Substitutions in a minibinder against a DUF6950 protein

The target is a DUF6950 domain-containing protein from an unclassified Novosphingobium.

Target sequence: MSALVRHGGWEQALADYLLANRDAVFAWGRIDCVLFCAGAIGAMTGIDPAAGMRGRYATPIGARRVMTRMGWKDVPAIAAAHFVEIGPASASRGDVVFDGRSLGVCIGRVACFVGEEDGMPGLVQLSLSQWTRAWRVPFSI

Starting binder: SEKQAAFEAKTKDGNEVPVDAAVQGKELVIVVHDEKTDENISYNLKALSEKDGKYIATLYDADGNKLEVILDDEQFEQMLSIQKVYLERKAQ

Here is the predicted structure of the unmutated complex.
């Protein structure tokens, strides 16, 4: 399997991705609890780990159906399939974090997540005390 | 007023297909699983109709390929509700 590894321009690519999505509105199958983070990984690595999910569902039931077909029992399983788990306190900029419901991307002291369905537009920032799990997005050597 | 539904319905050929429909912002998004390709395909809703005692959703993909999905009473009411929400948002 291809490894998802940060390219040399990853830091600017992540910054550009976050800026482009600063007013994002939650939408199943477009930008949601998985696909926002997957888009950040795609920006940093050049490979969309959620290419098989993007545009393939429109509801939470549809999301579960797609996840089941891909062999993922829950959201953290998706991150675990691609990355090595680390302690939340060890996460740094560009790493994946989990808040109990959604995957986000660490940007330093906080991590960015898509907002709630039917919530206000914009990304949500959560601190370390709100992260339950994390995974390393590896650097190229 | 419901803005989303997910169910299994039958095509004209008798194949059971998962249907996933929602209003997202001002757009109506419909995704149907194609068992032949094992892919989920996005469709536009052209019509909800009743014909010979059957409820039918007439769908077209981006390439203009038609898919007709036969709905039961509950599924038809769900799709009507979704269509109403879509039309209301589109008019805003």
């Amino acid at each position: 399997m291809s490894a998802l590894v940060r390219h040399g321009g990853w830091e600017q690519a992540l910054a550009d991705y976050l800026l482009a999505n600063r007013d994002a509105v939650f939408a199943w199958g477009r930008i949601d609890c998985v696909l926002f983070c997957a888009g950040a990984i795609g920006a940093m690595t050049g490979i969309d780990p959620a290419a098989g999910m993007r545009g393939r569902y429109a509801t939470p039931i549809g999301a579960r159906r797609v996840m089941t077909r891909m062999g993922w029992k829950d959201v953290p399983a998706i991150a675990a399939a691609h990355f090595v788990e680390i302690g939340p306190a060890s996460a740094s900029r560009g790493d994946v974090v989990f808040d109990g419901r959604s995957l986000g991307v660490c940007i330093g002291r906080v991590a960015c997540f898509v907002g709630e369905e039917d919530g206000m537009p914009g990304l949500v920032q959560l601190s370390l005390s709100q992260w339950t799990r994390a995974w390393r997005v590896p650097f190229s050597i | 007023s419901e803005k989303q539904a997910a169910f299994e319905a039958k095509t004209k050929d008798g194949n059971e297909v998962p249907v996933d429909a929602a209003v997202q912002g001002k757009e109506l998004v419909i995704v149907v699983h194609d068992e032949k390709t094992d892919e989920n395909i996005s469709y536009n809703l052209k019509a909800l109709s009743e014909k010979d005692g059957k409820y039918i959703a007439t769908l077209y993909d981006a390439d203009g390929n038609k898919l007709e999905v036969i709905l039961d009473d509950e599924q038809f009411e769900q799709m009507l509700s979704i269509q109403k929400v879509y039309l209301e948002r589109k008019a805003q």

Every structure and binding effect described here is predicted by computation, not measured.

1. The binder's Gln4 rests against target Thr59, and its Pro18 against target Arg65. Its Asp20 lies along target Tyr57, Ala58 and Thr59, hydrogen bonding to the backbone of the last two and to the Thr59 side chain. What happens if Gln4 goes to Ile, Pro18 to Val and Asp20 to Asn? Prediction: Binding is greatly weakened, and the starting design remains the parent, the best design so far. The variant has no reliable placement on the target. Altered hydrogen bonding at position 20 is a plausible cause, but the substitutions cannot be separated.

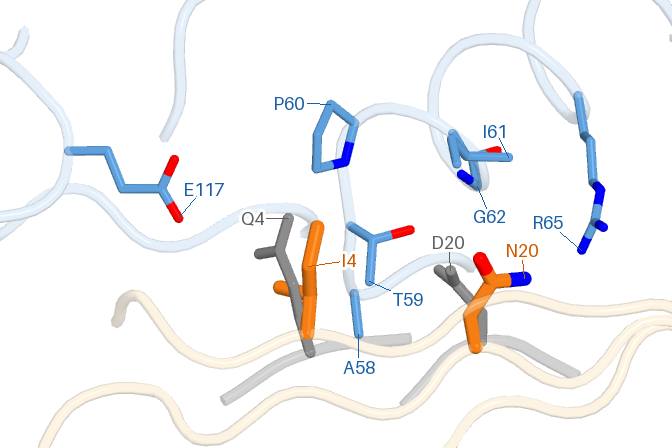
Asp20 to Asn and Gln4 to Ile, overlaid on the parent's pose near Ala58, Thr59 and Arg65, with old side chains gray, new ones orange and target residues blue. Only one of the repeated predictions is pictured each time, with dashes for its possible hydrogen bonds; the text counts only contacts that most of the models share.

2. What about Asp20 to Arg alone, at that same hydrogen-bonding site beside target Ala58 and Thr59? Prediction: The substitution is strongly deleterious, leaving no dependable bound structure. A carboxylate accepts hydrogen bonds, whereas the long Arg side chain donates them and would probably bring positive charge near target Arg65.

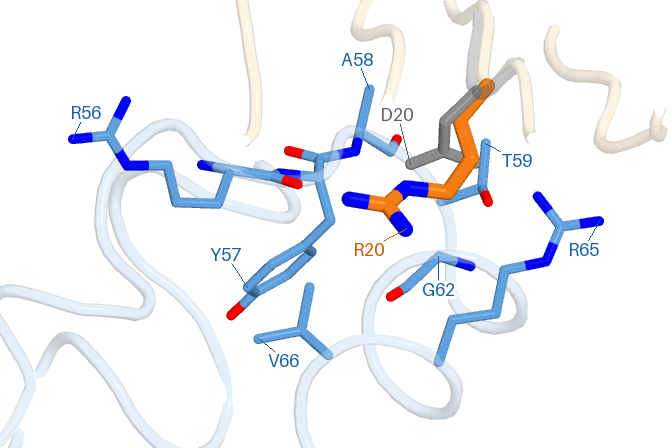
Asp20 to Arg, overlaid on the parent's pose beside target Ala58, Thr59 and Arg65.

3. In the binder, Ala22 sits against target Ala58, and Ser42 only grazes target Gly55. How does Asp20 to Thr fare together with Ala22 to Tyr and Ser42 to Ala? Prediction: The combination weakens binding severely, and its position on the target is uncertain. Thr lacks the carboxylate and Tyr may be too bulky, though neither can be singled out.

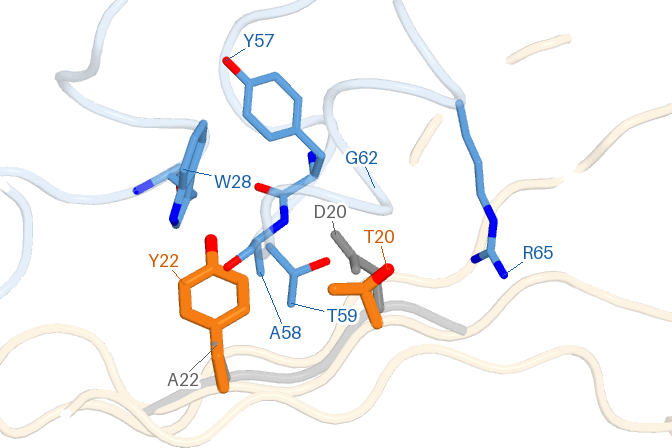
Asp20 to Thr and Ala22 to Tyr, overlaid on the parent's pose near target Trp28, Ala58 and Thr59.

4. Binder Ala22 offers only a methyl group to target Ala58. What does Ala22 to Gly do? Prediction: It is highly deleterious, and no convincing complex emerges. The methyl may fill a small space at the interface, and Gly may also loosen the binder's second strand, which carries Asp20.

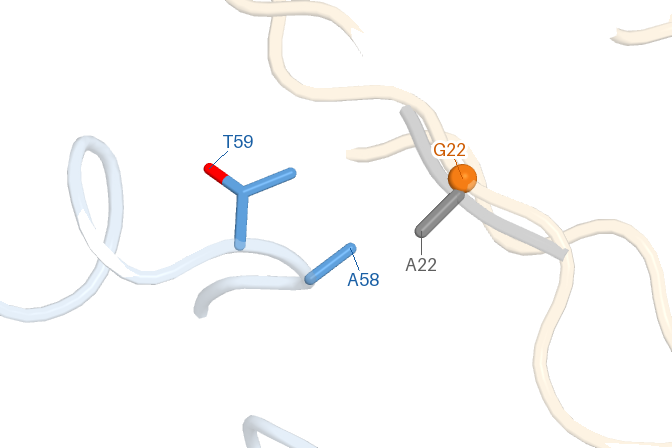
Ala22 to Gly, with target Ala58 and Thr59.

5. Asn40, on the binder's fourth strand, lies against target Arg56, makes backbone hydrogen bonding with it, and also hydrogen bonds to target Arg69. What follows from Asn40 to Ser? Prediction: Binding is greatly strengthened, and this variant becomes the parent. Ser40 still touches Arg56, but the hydrogen bonds drop out of this model, as does the contact of binder Gln4 with target Thr59. These losses do not explain the gain; perhaps a smaller side chain fits more easily between the arginines.

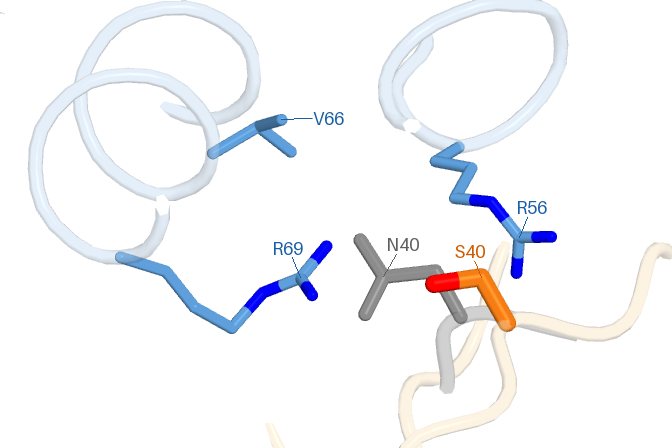
Asn40 to Ser, with target Arg56, Val66 and Arg69.

6. Back at the binder methyl that meets target Ala58, what is the effect of Ala22 to Val? Prediction: Val is strongly deleterious, with no trustworthy binding arrangement, so the parent stays. Since Gly also fares badly, the site seems to need a side chain but to have little room beyond a methyl.

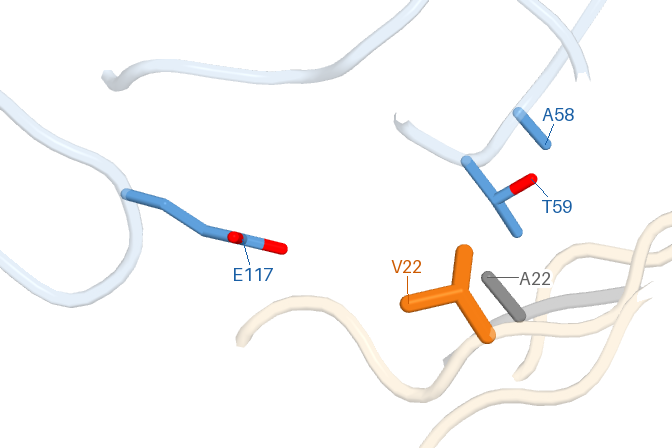
Ala22 to Val, with target Ala58, Thr59 and Glu117.

7. Val31, on the binder's third strand, nestles against target Arg56 and Tyr57. What comes of Val31 to Ile? Prediction: The substitution is neutral and is not kept. Ile touches the same residues, suggesting that this surface accepts either branched hydrophobic side chain.

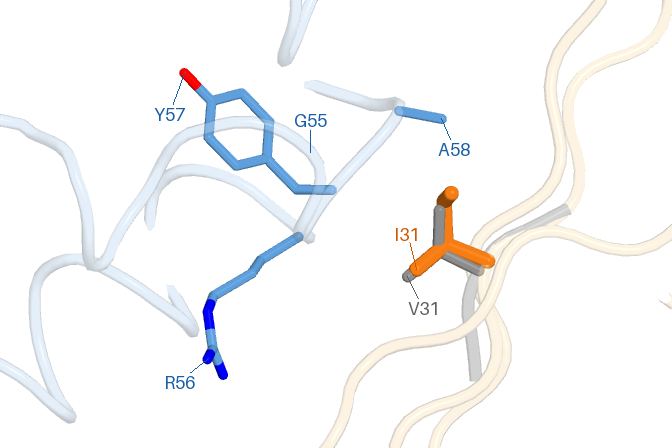
Val31 to Ile, with target Arg56 and Tyr57.

8. Binder Ala6 contacts target Ile61, and binder Asp38 forms a salt bridge with target Arg69. In this parent, Asp20 adds a salt bridge with target Arg65 to its hydrogen bonds. How do Ala6 to Tyr, Asp20 to Asn and Asp38 to Glu act together? Prediction: They weaken binding sharply, and the complex cannot be modelled with confidence. Asn20 is shared with step 1, which casts suspicion on the lost charge, but crowding by Tyr6 or the longer reach of Glu38 could contribute.

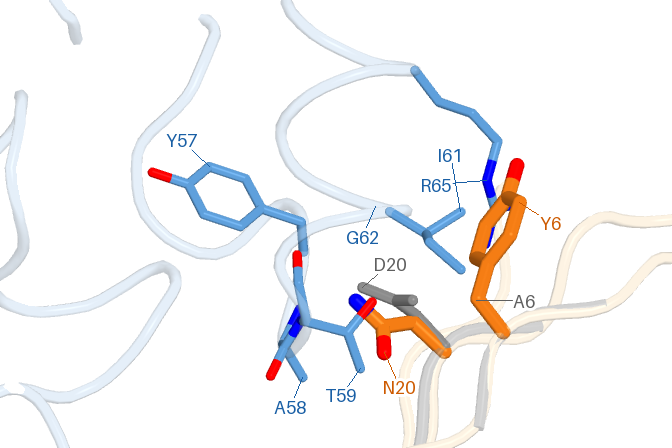
Asp20 to Asn and Ala6 to Tyr, overlaid on the parent's pose near target Thr59, Ile61 and Arg65.

9. The ring of binder His33 leans on target Arg69. Where does His33 to Gln lead? Prediction: It is deleterious, and the parent is retained. Gln trades the packing for a hydrogen bond to Arg69. A flat ring may suit this arginine-rich patch better than a flexible amide, whose exposed hydrogen bond must compete with water.

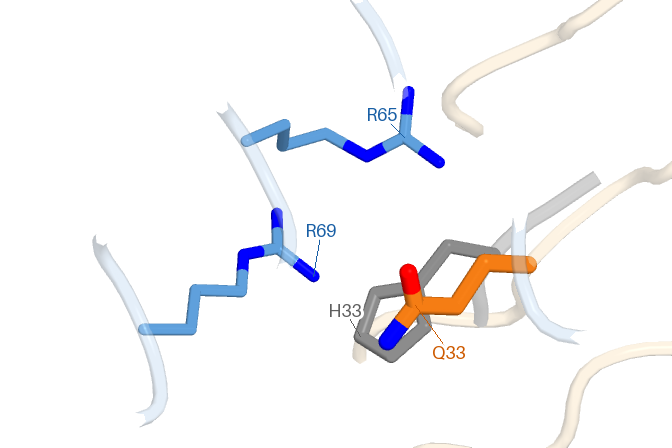
His33 to Gln, with target Arg65 and Arg69.

10. Binder Lys3 forms salt bridges with target Glu117 and Asp118, Pro18 now just brushes target Arg65, and Asp20 holds target Ala58, Thr59 and Arg65. What results from Lys3 to Tyr, Pro18 to Glu and Asp20 to Leu? Prediction: The set is strongly deleterious and yields no reliable pose. The Leu side chain cannot hydrogen bond and Tyr lacks the positive charge of Lys, so more than one loss may be responsible.

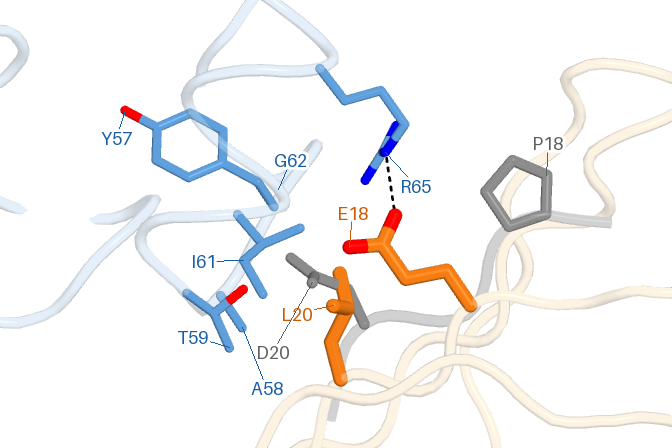
Asp20 to Leu and Pro18 to Glu, overlaid on the parent's pose near target Ala58, Thr59 and Arg65.

11. Gln4, on the binder's first strand, now only skims target Thr59, Pro60 and Glu117. What does Gln4 to Glu bring? Prediction: The effect is neutral, and the parent is unchanged. Glu4 settles against Thr59 but lies near the negative Glu117, so modest packing and repulsion may offset each other.

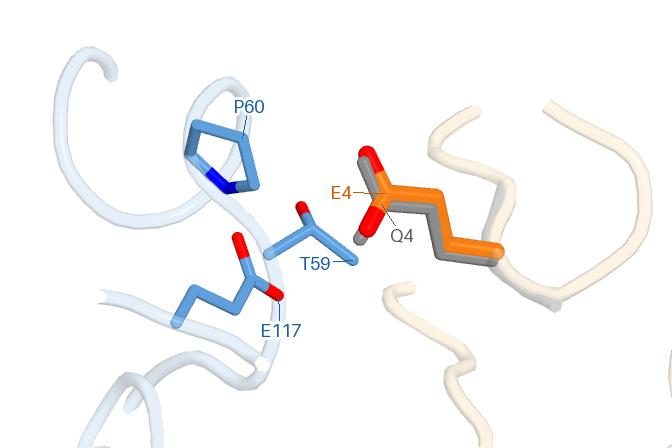
Gln4 to Glu, with target Thr59, Pro60 and Glu117.

12. Glu2, in the binder's opening loop, has no lasting contact with the target. What if Glu2 to Pro accompanies Gln4 to Glu, near target Thr59 and Glu117, and Val31 to Ile, against target Arg56 and Tyr57? Prediction: Together they strengthen binding, and all three pass into the new parent. Pro2 makes no steady contact, Glu4 remains near Glu117, Ile31 keeps its partners, and binder Asp20 no longer touches target Tyr57. The contacts offer no clear explanation. Because Glu4 and Ile31 are each neutral alone, Pro2 may help by stiffening the loop, or the benefit may need the combination.

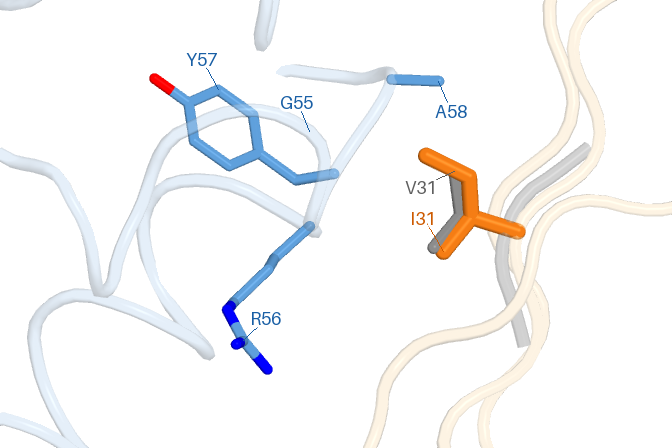
Val31 to Ile, with target Gly55, Arg56, Tyr57 and Ala58.

13. Arg89, in the binder's helix, makes only glancing contact with target Asp118. How does Arg89 to Lys compare? Prediction: It is neutral and is not carried forward. Lys keeps the charge but has no persistent target contact, so this position probably contributes little to the interface.

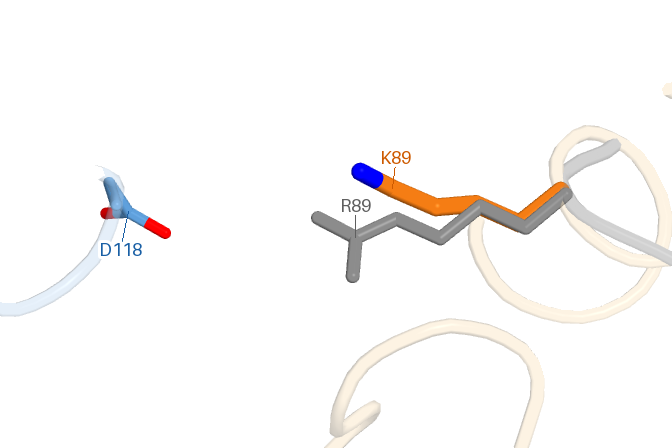
Arg89 to Lys, with target Asp118.

14. Binder Asp20 still hydrogen bonds to the backbone of target Ala58 and Thr59 and to the Thr59 side chain. What is the result of Asp20 to Ser? Prediction: Binding is greatly weakened, with no credible docking, and Asp stays. Ser is small and polar, so bulk alone cannot account for the losses at this position. The likely requirement is the carboxylate, which every replacement tried lacks.

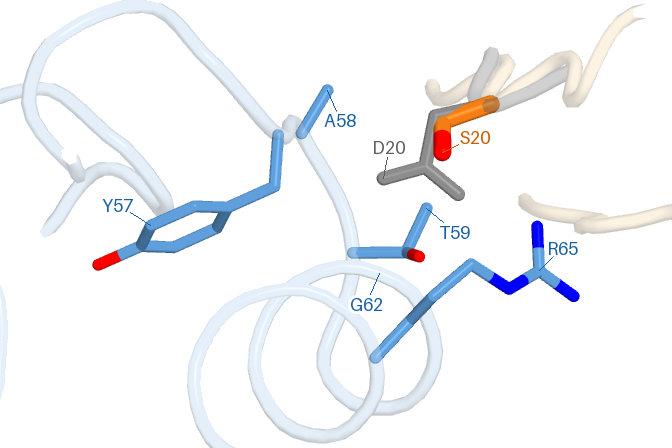
Asp20 to Ser, with target Ala58, Thr59 and Arg65.

15. Binder Lys3 pairs with target Glu117, and binder Glu27 with target Arg30. Binder Gln24 touches target Ala27 and hydrogen bonds to the backbone of target Trp28 and Ala58. What happens with Lys3 to Asn, Gln24 to Arg and Glu27 to Phe? Prediction: The trio is highly deleterious, and no placement is dependable. The charges behind those salt bridges are gone, and Arg24 may be repelled by Arg30, but the share of each substitution is unknown.

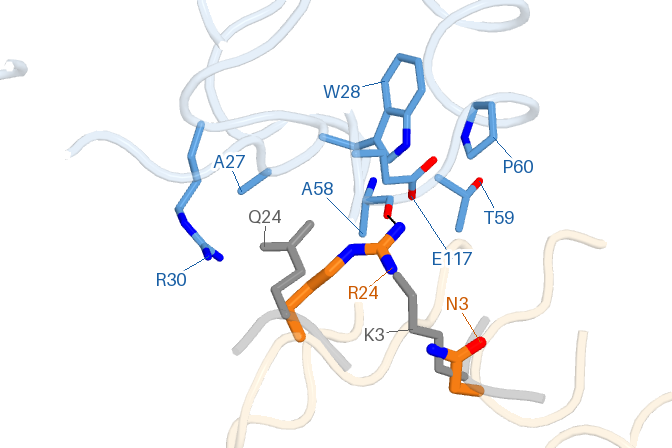
Gln24 to Arg and Lys3 to Asn, with target Ala27, Trp28, Arg30, Ala58 and Glu117.

16. Phe76, in the binder's helix, has no stable contact with the target. What does Phe76 to Tyr change? Prediction: It is neutral, so the parent stands. Tyr76 also stays clear of the target, which probably makes its hydroxyl unimportant. Binder Pro18 regains contact with target Arg65, without evident benefit.

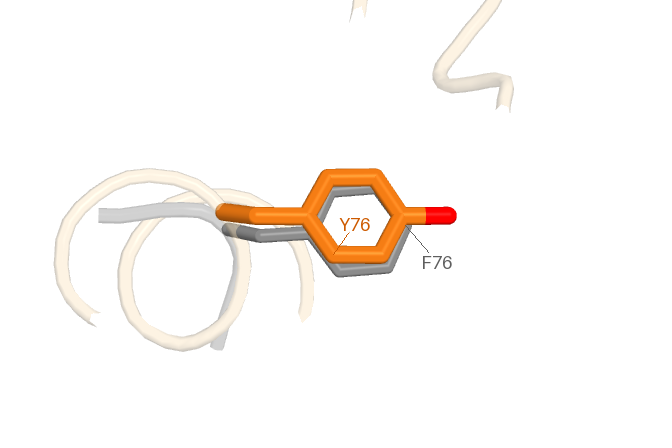
Phe76 to Tyr, with no target residue near enough to be drawn.

17. Phe7, on the binder's first strand, lightly touches target Arg65. What is the effect of Phe7 to Leu? Prediction: The substitution is beneficial and is kept. Leu7 has no steady target contact, but binder Glu8 gains a salt bridge with Arg65, Pro18 meets Arg65, and Ala6 reaches target Thr59. Meanwhile binder Gln24 loses its hydrogen bond to target Ala58, and binder His33 leaves target Arg69. The gain is probably indirect, with the smaller side chain letting its neighbours settle around Arg65.

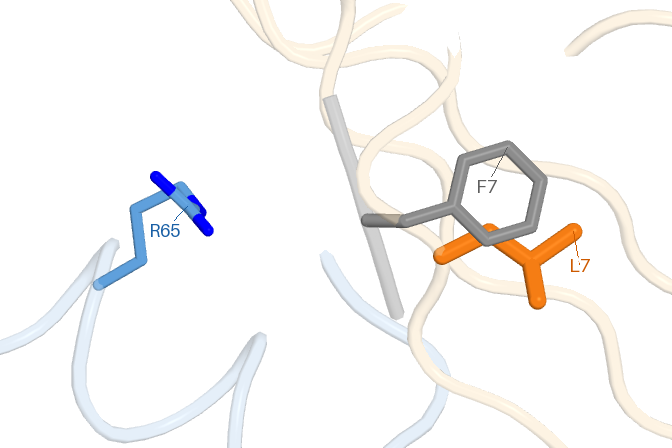
Phe7 to Leu, with target Arg65.

The best design overall carries Glu2 to Pro, Gln4 to Glu, Phe7 to Leu, Val31 to Ile and Asn40 to Ser. It is predicted to bind far better than the start, with a confidently modelled interface in which Ser40 hydrogen bonds to target Arg56 and Arg69.

Final binder: SPKEAALEAKTKDGNEVPVDAAVQGKELVIIVHDEKTDESISYNLKALSEKDGKYIATLYDADGNKLEVILDDEQFEQMLSIQKVYLERKAQ

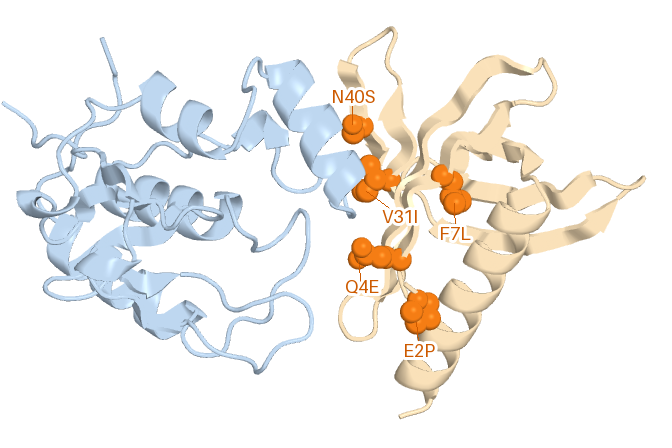
The whole final complex, with the target pale blue, the binder pale orange and side chains that differ from the start as orange spheres.

What does this target want from a binder? The predictions favor a close fit to its loop from Arg56 to Thr59. That means Asp at binder position 20 for hydrogen bonding, Ala at 22 against target Ala58, Val or Ile at 31 against target Arg56 and Tyr57, and the small Ser at 40. Around target Arg65, they prefer His to Gln at binder position 33 and Leu to Phe at 7.

The modelled rim is complementary in charge. Binder Glu8 and Glu35 meet target Arg65, Asp38 meets Arg69, Glu27 meets Arg30, and Lys3 meets Glu117 and Asp118, while binder Gln24 hydrogen bonds to target Trp28 and Arg30. None of these binder residues was changed alone, so their individual worth is less certain. Above all, the predictions argue against removing the carboxylate at binder position 20 and against either shrinking or enlarging Ala22.